Nanobody design against bacterial anthranilate synthase

The binder covers a patch of bacterial anthranilate synthase made up of a helix, the loop that follows it, and the neighbouring strands near the N-terminus. All structures and outcomes here are computed, and none has been checked by experiment.

Target sequence: MILLIDNYDSFAFNLYQSLAGMGAQVHVVRNDAHSVEALLEQAPTAIVLSPGPGRPKDAGVCLDLLAALPKGLPVLGVCLGHQSLVEHYGGDLEVDEGPVHGKASLVHHDGQGLFRGLPSPFPCGRYHSLRAVRATLPDCLELRAWTEAGDVMAVQHTGEAHFGLQFHPESILTPQGDQLLAQFLLLSGEPATAR

Starting nanobody: QVQLQESGGGLVQAGGSLRLSCAGSGRVSEMDIRAWFRQAPGKEREFVSSINRDGNRSVYRDSVKGRFTIARDNAANAVYLQMNSLKPEDTAVYYCAAKHYFAEDRYWGQGTQVTVSS

This is the structural model for those sequences.
Amino acid sequence: MILLIDNYDSFAFNLYQSLAGMGAQVHVVRNDAHSVEALLEQAPTAIVLSPGPGRPKDAGVCLDLLAALPKGLPVLGVCLGHQSLVEHYGGDLEVDEGPVHGKASLVHHDGQGLFRGLPSPFPCGRYHSLRAVRATLPDCLELRAWTEAGDVMAVQHTGEAHFGLQFHPESILTPQGDQLLAQFLLLSGEPATAR
Amino acid sequence: QVQLQESGGGLVQAGGSLRLSCAGSGRVSEMDIRAWFRQAPGKEREFVSSINRDGNRSVYRDSVKGRFTIARDNAANAVYLQMNSLKPEDTAVYYCAAKHYFAEDRYWGQGTQVTVSS
């Protein structure tokens, strides 16, 4: 079962629908509905941290959940979830020069991790006001994707199957988004099927 | 009509091993999570281990990691707890439990006594 932590995201249903549409069993819970212990007791095969408003400190149990993860448990963080993963590993966040709302950007990548077999660059939907600081990314987070301007768009942990995406793979502005999500599902042991 | 029955408890010397079994009946075979809890005299009931529906993810209390192994047999509607390197502090009544994902209530067995002598 995939545990999807909903950070009170207006579009969390779209992320749920993409994952469930590929055959995954997904349980959606709000970031303040259960303790970390209660969440981990469910023995999920992977965790997805949704987009949402505010900063990682405002995202309910997300940081505490990341601190308590068992080894080998795959995690995908999207937008706020990505920012929570970056902060958990000791990276810094900064305010964007202006909010990004409903904007597609070309995202370059290195073809590794979730980006295997994807074109580079490709269009990605962005809906955020915070971003990771590239210069202070910790050594344990590999940069996987970026904009032409050099903004961090994706990271992957060097040892754990922990992935962060600043852009929204569930957005209609991200045509290859389902391929990214399918790659993540393969790591979880959940079925992943093309739609 | 849901019932859980533990067996395999007993007296064992420190360093020894026991295997607990939990037989389920009725709709327990449809439950997502199977678990073991324990309760020592004068203490609160505490989580020991859980296993998901497919048996591919297990969770352990830190104090039992590497010593205890939970396993699930869905065809037999059974759950097991292999307890190795037992310590006197493992002495408790062990309860098996079952629930659906995020259900508030669990179904409980009656418990089996495990006593570890020094």
């Amino acid at each position: 079962m995939i545990l999807l932590i909903d950070n009170y995201d207006s579009f969390a249903f779209n992320l749920y629908q993409s994952l469930a549409g590929m055959g995954a069993q997904v349980h959606v819970v709000r970031n303040d509905a259960h303790s970390v212990e209660a969440l981990l007791e469910q023995a999920p095969t992977a965790i997805v941290l949704s987009p949402g408003p505010g900063r990682p400190k405002d995202a309910g149990v997300c940081l505490d959940l990341l601190a308590a993860l068992p080894k080998g448990l795959p995690v995908l963080g999207v937008c706020l979830g990505h920012q929570s993963l970056v902060e958990h590993y000791g990276g810094d966040l900064e305010v964007d020069e202006g909010p990004v709302h409903g904007k597609a950007s070309l995202v370059h990548h290195d073809g590794q991790g979730l980006f295997r077999g994807l074109p580079s660059p490709f269009p990605c939907g962005r809906y955020h006001s915070l971003r990771a600081v590239r210069a202070t990314l910790p050594d344990c987070l590999e940069l996987r994707a970026w904009t032409e301007a050099g903004d961090v768009m994706a990271v992957q942990h060097t040892g754990e199957a922990h992935f962060g995406l600043q852009f929204h793979p569930e957005s209609i502005l991200t045509p290859q988004g389902d391929q990214l999500l399918a790659q993540f599902l393969l790591l979880s042991g959940e079925p992943a099927t093309a739609r | 009509q849901v019932q859980l029955q533990e067996s395999g408890g007993g007296l064992v010397q420190a360093g020894g091993s026991l295997r607990l079994s939990c037989a389920g009946s009725g709709r327990v075979s449809e439950m997502d999570i199977r678990a073991w809890f324990r309760q020592a005299p004068g203490k609160e009931r505490e989580f020991v281990s859980s296993i998901n529906r497919d048996g591919n993810r297990s969770v352990y209390r830190d104090s039992v990691k590497g010593r205890f192994t939970i396993a699930r047999d869905n065809a037999a509607n059974a759950v097991y707890l292999q307890m190795n390197s037992l310590k006197p502090e493992d002495t408790a009544v062990y309860y098996c439990a079952a629930k659906h994902y995020f259900a508030e209530d669990r179904y409980w067995g009656q418990g089996t006594q495990v006593t570890v002598s020094s």

Positions are numbered sequentially along each chain, without an antibody numbering scheme. At the start, the nanobody's CDR2 runs along the target's E41 to T45, while CDR3 sets aromatic rings against the target's M1, L3, H27 and Q42. Each candidate makes substitutions in the best nanobody so far, the incumbent, and is compared with it.

I33V in CDR1, with Y101F and F102L in CDR3, gives a predicted gain. V33 keeps its position's contact with the target's Q42. Without the hydroxyl, F101 adds the target's L3 and P44 to M1, H27 and Q42, suggesting that a plain ring suits this partly nonpolar spot. L102 gives up the target's L3 and V29 but retains H27, H34, L39 and a backbone hydrogen bond to Q42. The substitutions share the credit, and all are carried forward.

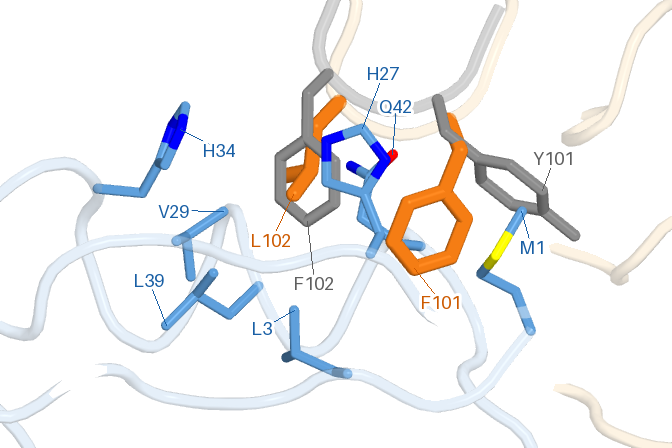
F102L and Y101F near the target's M1, L3, H27 and Q42, with old side chains gray, new ones orange and target residues blue. Throughout, dashed lines are the polar contacts of just the one model drawn; the discussion ignores those that don't recur across predictions.

I51A, N52P and R57G, all in CDR2, bring a large predicted loss. The model cannot place this candidate reliably. In the incumbent, I51 only grazes the target's A43, but N52 hydrogen-bonds to the A43 backbone and R57 to that of G72. Proline and glycine lack the side chains for those bonds and may also reshape the loop.

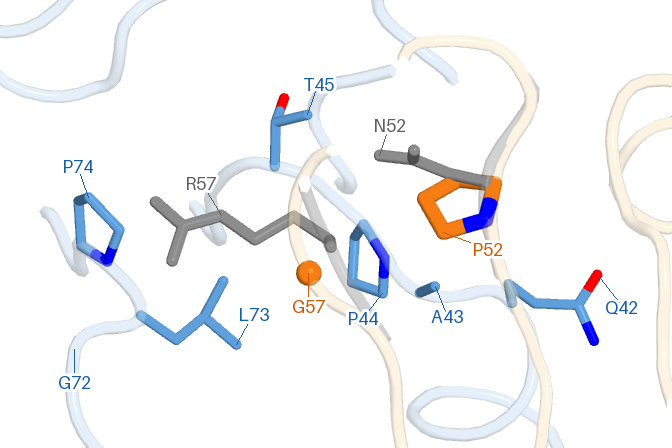
R57G and N52P, overlaid on the incumbent's pose, near the target's A43, T45 and G72.

D54I in CDR2 yields a predicted gain. The aspartate has no consistent partner, whereas isoleucine rests on the target's T45 and P191, plausibly covering their nonpolar parts. The binder's N56 now hydrogen-bonds to the target's S188 backbone and K99 to Q42, while R57 moves its backbone partner from G72 to T45. The salt bridge from the binder's R106 to the target's E41 disappears. This candidate becomes the incumbent.

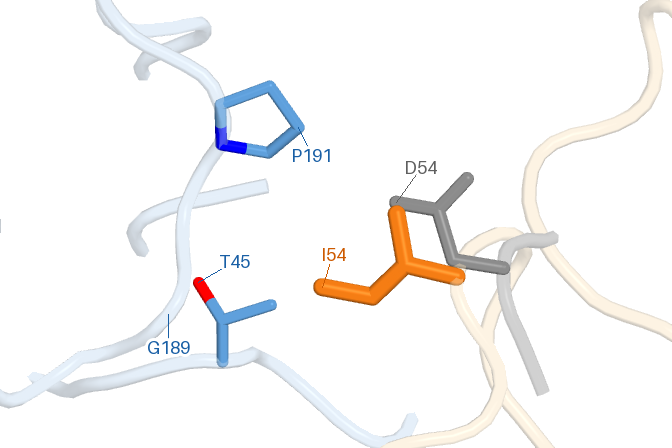
D54I beside the target's T45, G189 and P191.

With S50F in CDR2 and L102G in CDR3, the predicted loss is large. No dependable pose emerges. Phenylalanine cannot make the serine's hydrogen bond to the target's E41 backbone, and glycine has no side chain to set against H34 and L39. Either could be responsible.

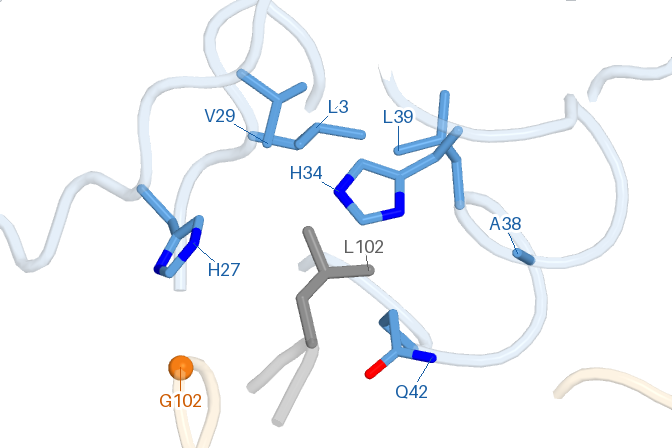
L102G, overlaid on the incumbent's pose, near the target's H34, L39 and Q42.

F101Y in CDR3 leaves the prediction about level. Tyrosine keeps the target's M1 and H27, trading L3, Q42 and P44 for Q25. Elsewhere the binder's R106 regains its salt bridge, while N56 loses its hydrogen bond. These shifts may cancel, and they suggest that Y101F alone does not explain the earlier gain. F101 stays.

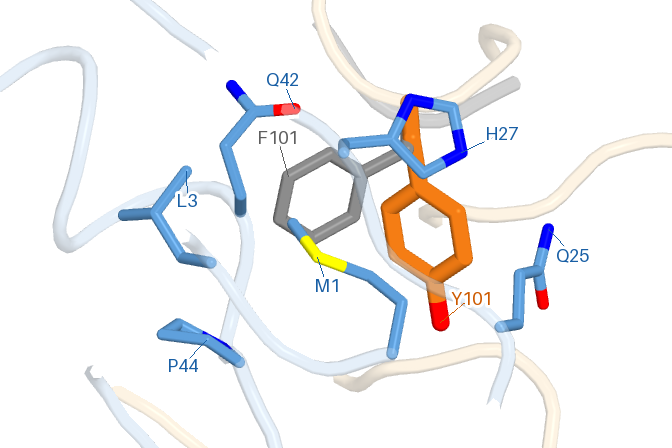
F101Y among the target's M1, L3, Q25, H27 and P44.

S50T with L102S produces a large predicted loss. The binder's placement becomes uncertain. Threonine keeps a hydroxyl but adds a methyl beside the target's E41, and serine offers little nonpolar surface to L39. Their separate effects are unknown.

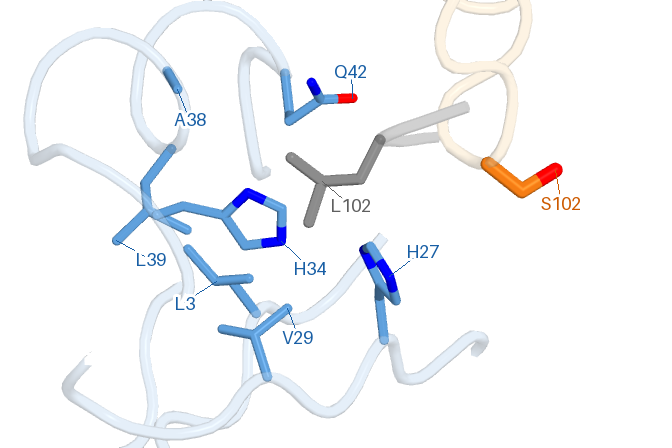
L102S near the target's H34, L39 and Q42.

D32V in CDR1, together with R57N and L102W, leads to a large predicted loss. There is no trustworthy pose to inspect. D32 only brushes the target's M1 in the incumbent, so the likelier causes are an asparagine too short to replace arginine along T45, or a tryptophan too bulky beside H34 and L39.

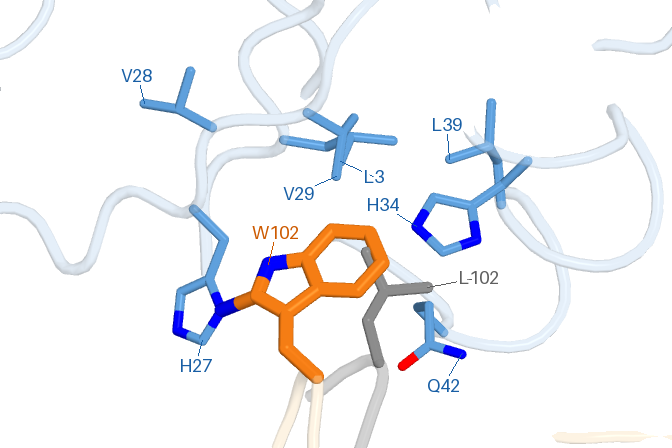
L102W near the target's H27, H34, L39 and Q42.

For N52Y, H100T and L102I, the outcome is a large predicted loss. The model settles on no clear arrangement. H100, in CDR3, makes little contact in the incumbent, but tyrosine replaces the amide that bonds to the target's A43, and isoleucine moves the branch at binder position 102 closer to the backbone. Either of those may spoil the fit.

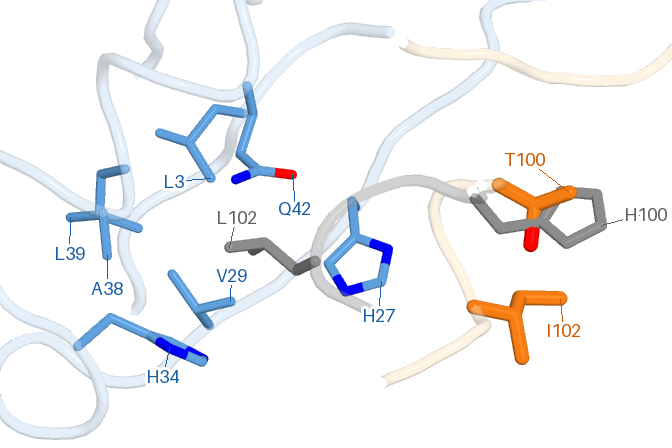
L102I and H100T, overlaid on the incumbent's pose, near the target's H34, L39 and Q42.

A large predicted loss follows N52W with L102T. Again the pose is unresolved. Tryptophan is much bigger than the asparagine lying against the target's A43, and threonine is shorter and more polar than the leucine against L39.

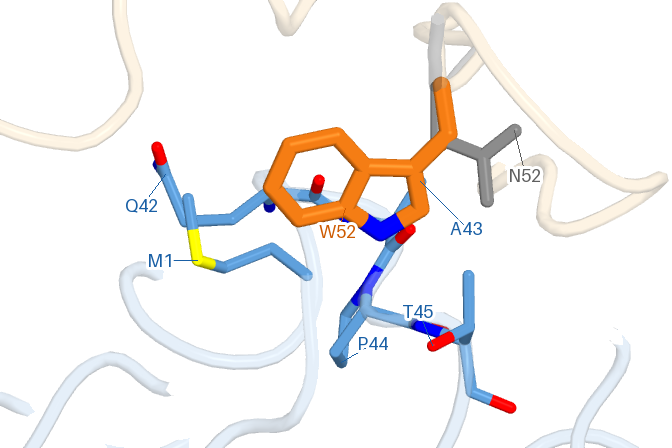
N52W, overlaid on the incumbent's pose, near the target's Q42, A43 and P44.

N52L alone causes a large predicted loss. It too lacks a reliable pose. Leucine is close to asparagine in size but its side chain cannot hydrogen-bond, so the link to the target's A43 backbone appears important. Losing that link could also account for the proline, tyrosine and tryptophan candidates.

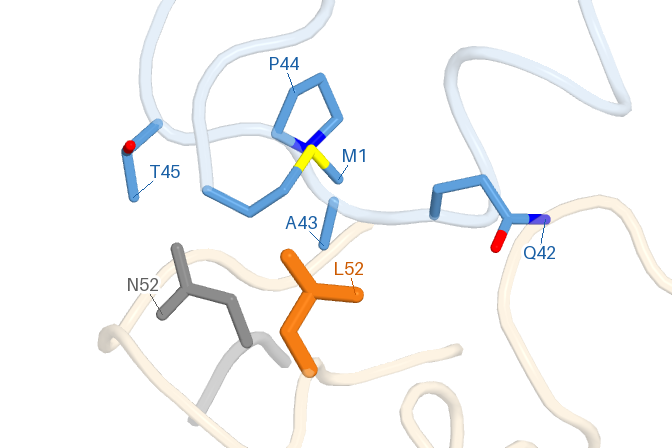
N52L beside the target's Q42, A43 and P44.

R57I with H100R delivers a predicted gain. I57 gives up the hydrogen bond to the target's T45 and lies against A43 and L73, nonpolar partners that suit it. R100, like the histidine, only skims the target's Q42. The contacts point toward I57, although the pair is not tested separately. Both are carried forward.

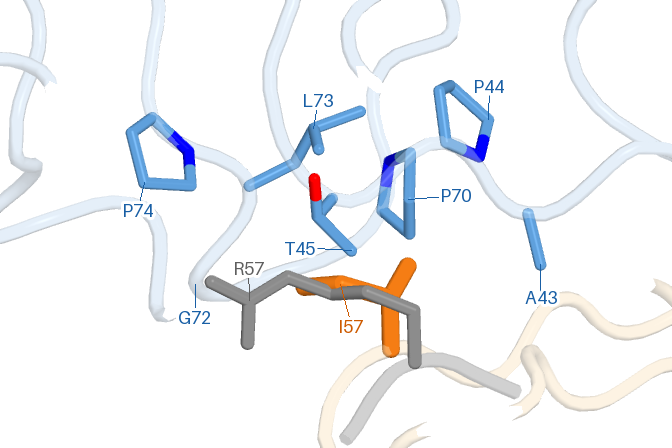
R57I near the target's A43, T45 and L73.

I51L, F101W and L102S result in a predicted loss. L51 remains marginal to the interface. W101 keeps the target's M1, reaches Q25 and T45, and hydrogen-bonds to the Q42 backbone, but leaves L3, H27 and P44. S102 loses the leucine's contacts with the target's H27, H34 and Q42, backbone bond included, and the binder's N56 releases S188. The tryptophan's new contacts apparently do not compensate.

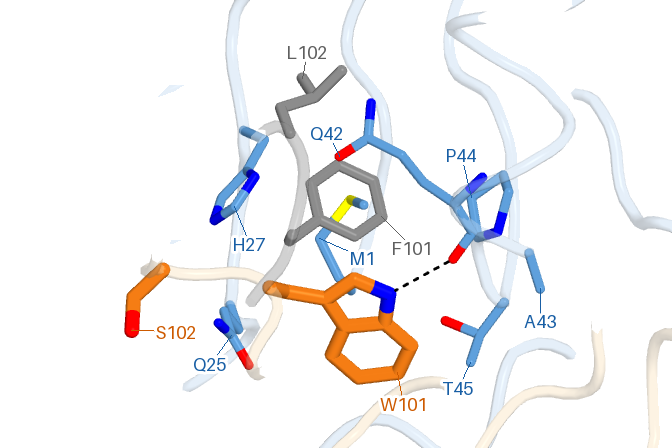
F101W and L102S near the target's M1, Q25, H27 and Q42.

L102V on its own incurs a large predicted loss. The model no longer finds a convincing pose. Valine is nonpolar too, but shorter and branched next to the backbone, so it may fail to reach the target's H27 and H34. Shape evidently matters here as well as hydrophobicity.

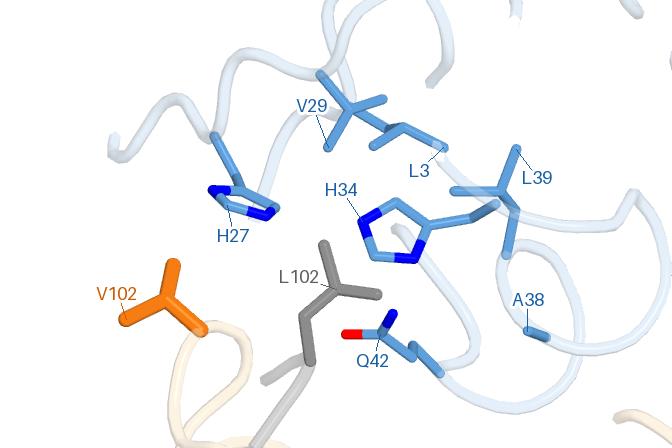
L102V near the target's H27, H34 and L39.

I54N with L102F shows a large predicted loss. N54 loses the hold on the target's T45 and P191, and N56 its bond to S188. F102 keeps the leucine's partners and adds the target's L3, V29 and L39, but the binder's F101 comes away from L3 and P44. The rings may compete for space, though I54N could be the main cause.

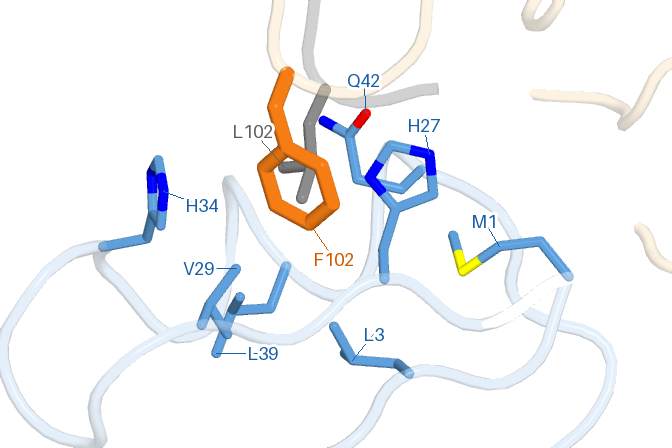
L102F among the target's L3, H27, V29, H34 and L39.

I51M in CDR2 and K99F in CDR3 register a predicted gain. M51, like isoleucine, hardly meets the target's A43. F99 forfeits the lysine's hydrogen bond to the target's Q42 and only grazes E41 and Q42. The contacts do not explain this result. Both substitutions are kept.

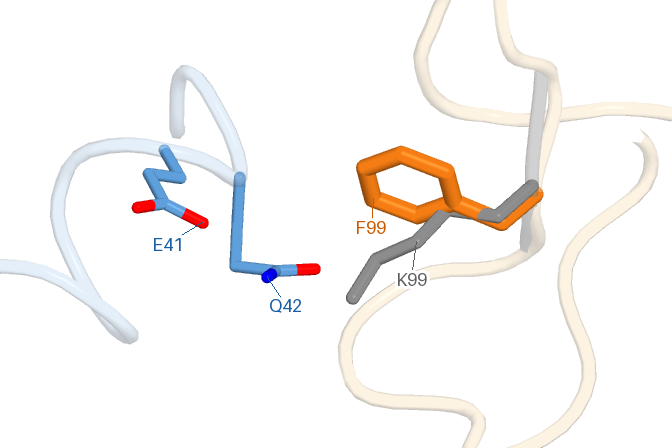
K99F beside the target's E41 and Q42.

That candidate is the best overall, with a confidently modelled interface and a large predicted gain over the start. It carries I33V, I51M, D54I, R57I, K99F, H100R, Y101F and F102L.

Final nanobody: QVQLQESGGGLVQAGGSLRLSCAGSGRVSEMDVRAWFRQAPGKEREFVSSMNRIGNISVYRDSVKGRFTIARDNAANAVYLQMNSLKPEDTAVYYCAAFRFLAEDRYWGQGTQVTVSS

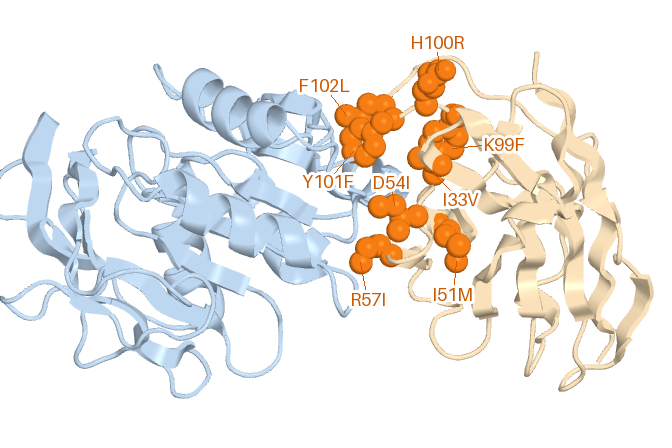
The final complex, with the target pale blue, the binder pale orange and side chains that differ from the start as orange spheres.

The predictions favor a binder that meets the target's exposed backbone with small polar side chains: S50 to E41, N52 to A43 and N56 to S188. Of these, N52 has the most direct support. Around them, the favored contacts are nonpolar, with I54 on the target's T45 and the E190–P191 loop, I57 on L73, and V59 on L40 and A43. The binder's framework F47 and salt-bridging R106 flank the target's E41, and V33 meets Q42.

In CDR3, the predictions favor phenylalanine or tyrosine at 101, over the target's M1 and H27, and leucine at 102, against H27, H34 and L39 with its backbone bonded to Q42. They argue against replacing N52, shortening L102 to valine, or returning position 54 to aspartate. Other replacements for L102, and those for S50, also accompany predicted losses, but only in combinations that leave the cause open.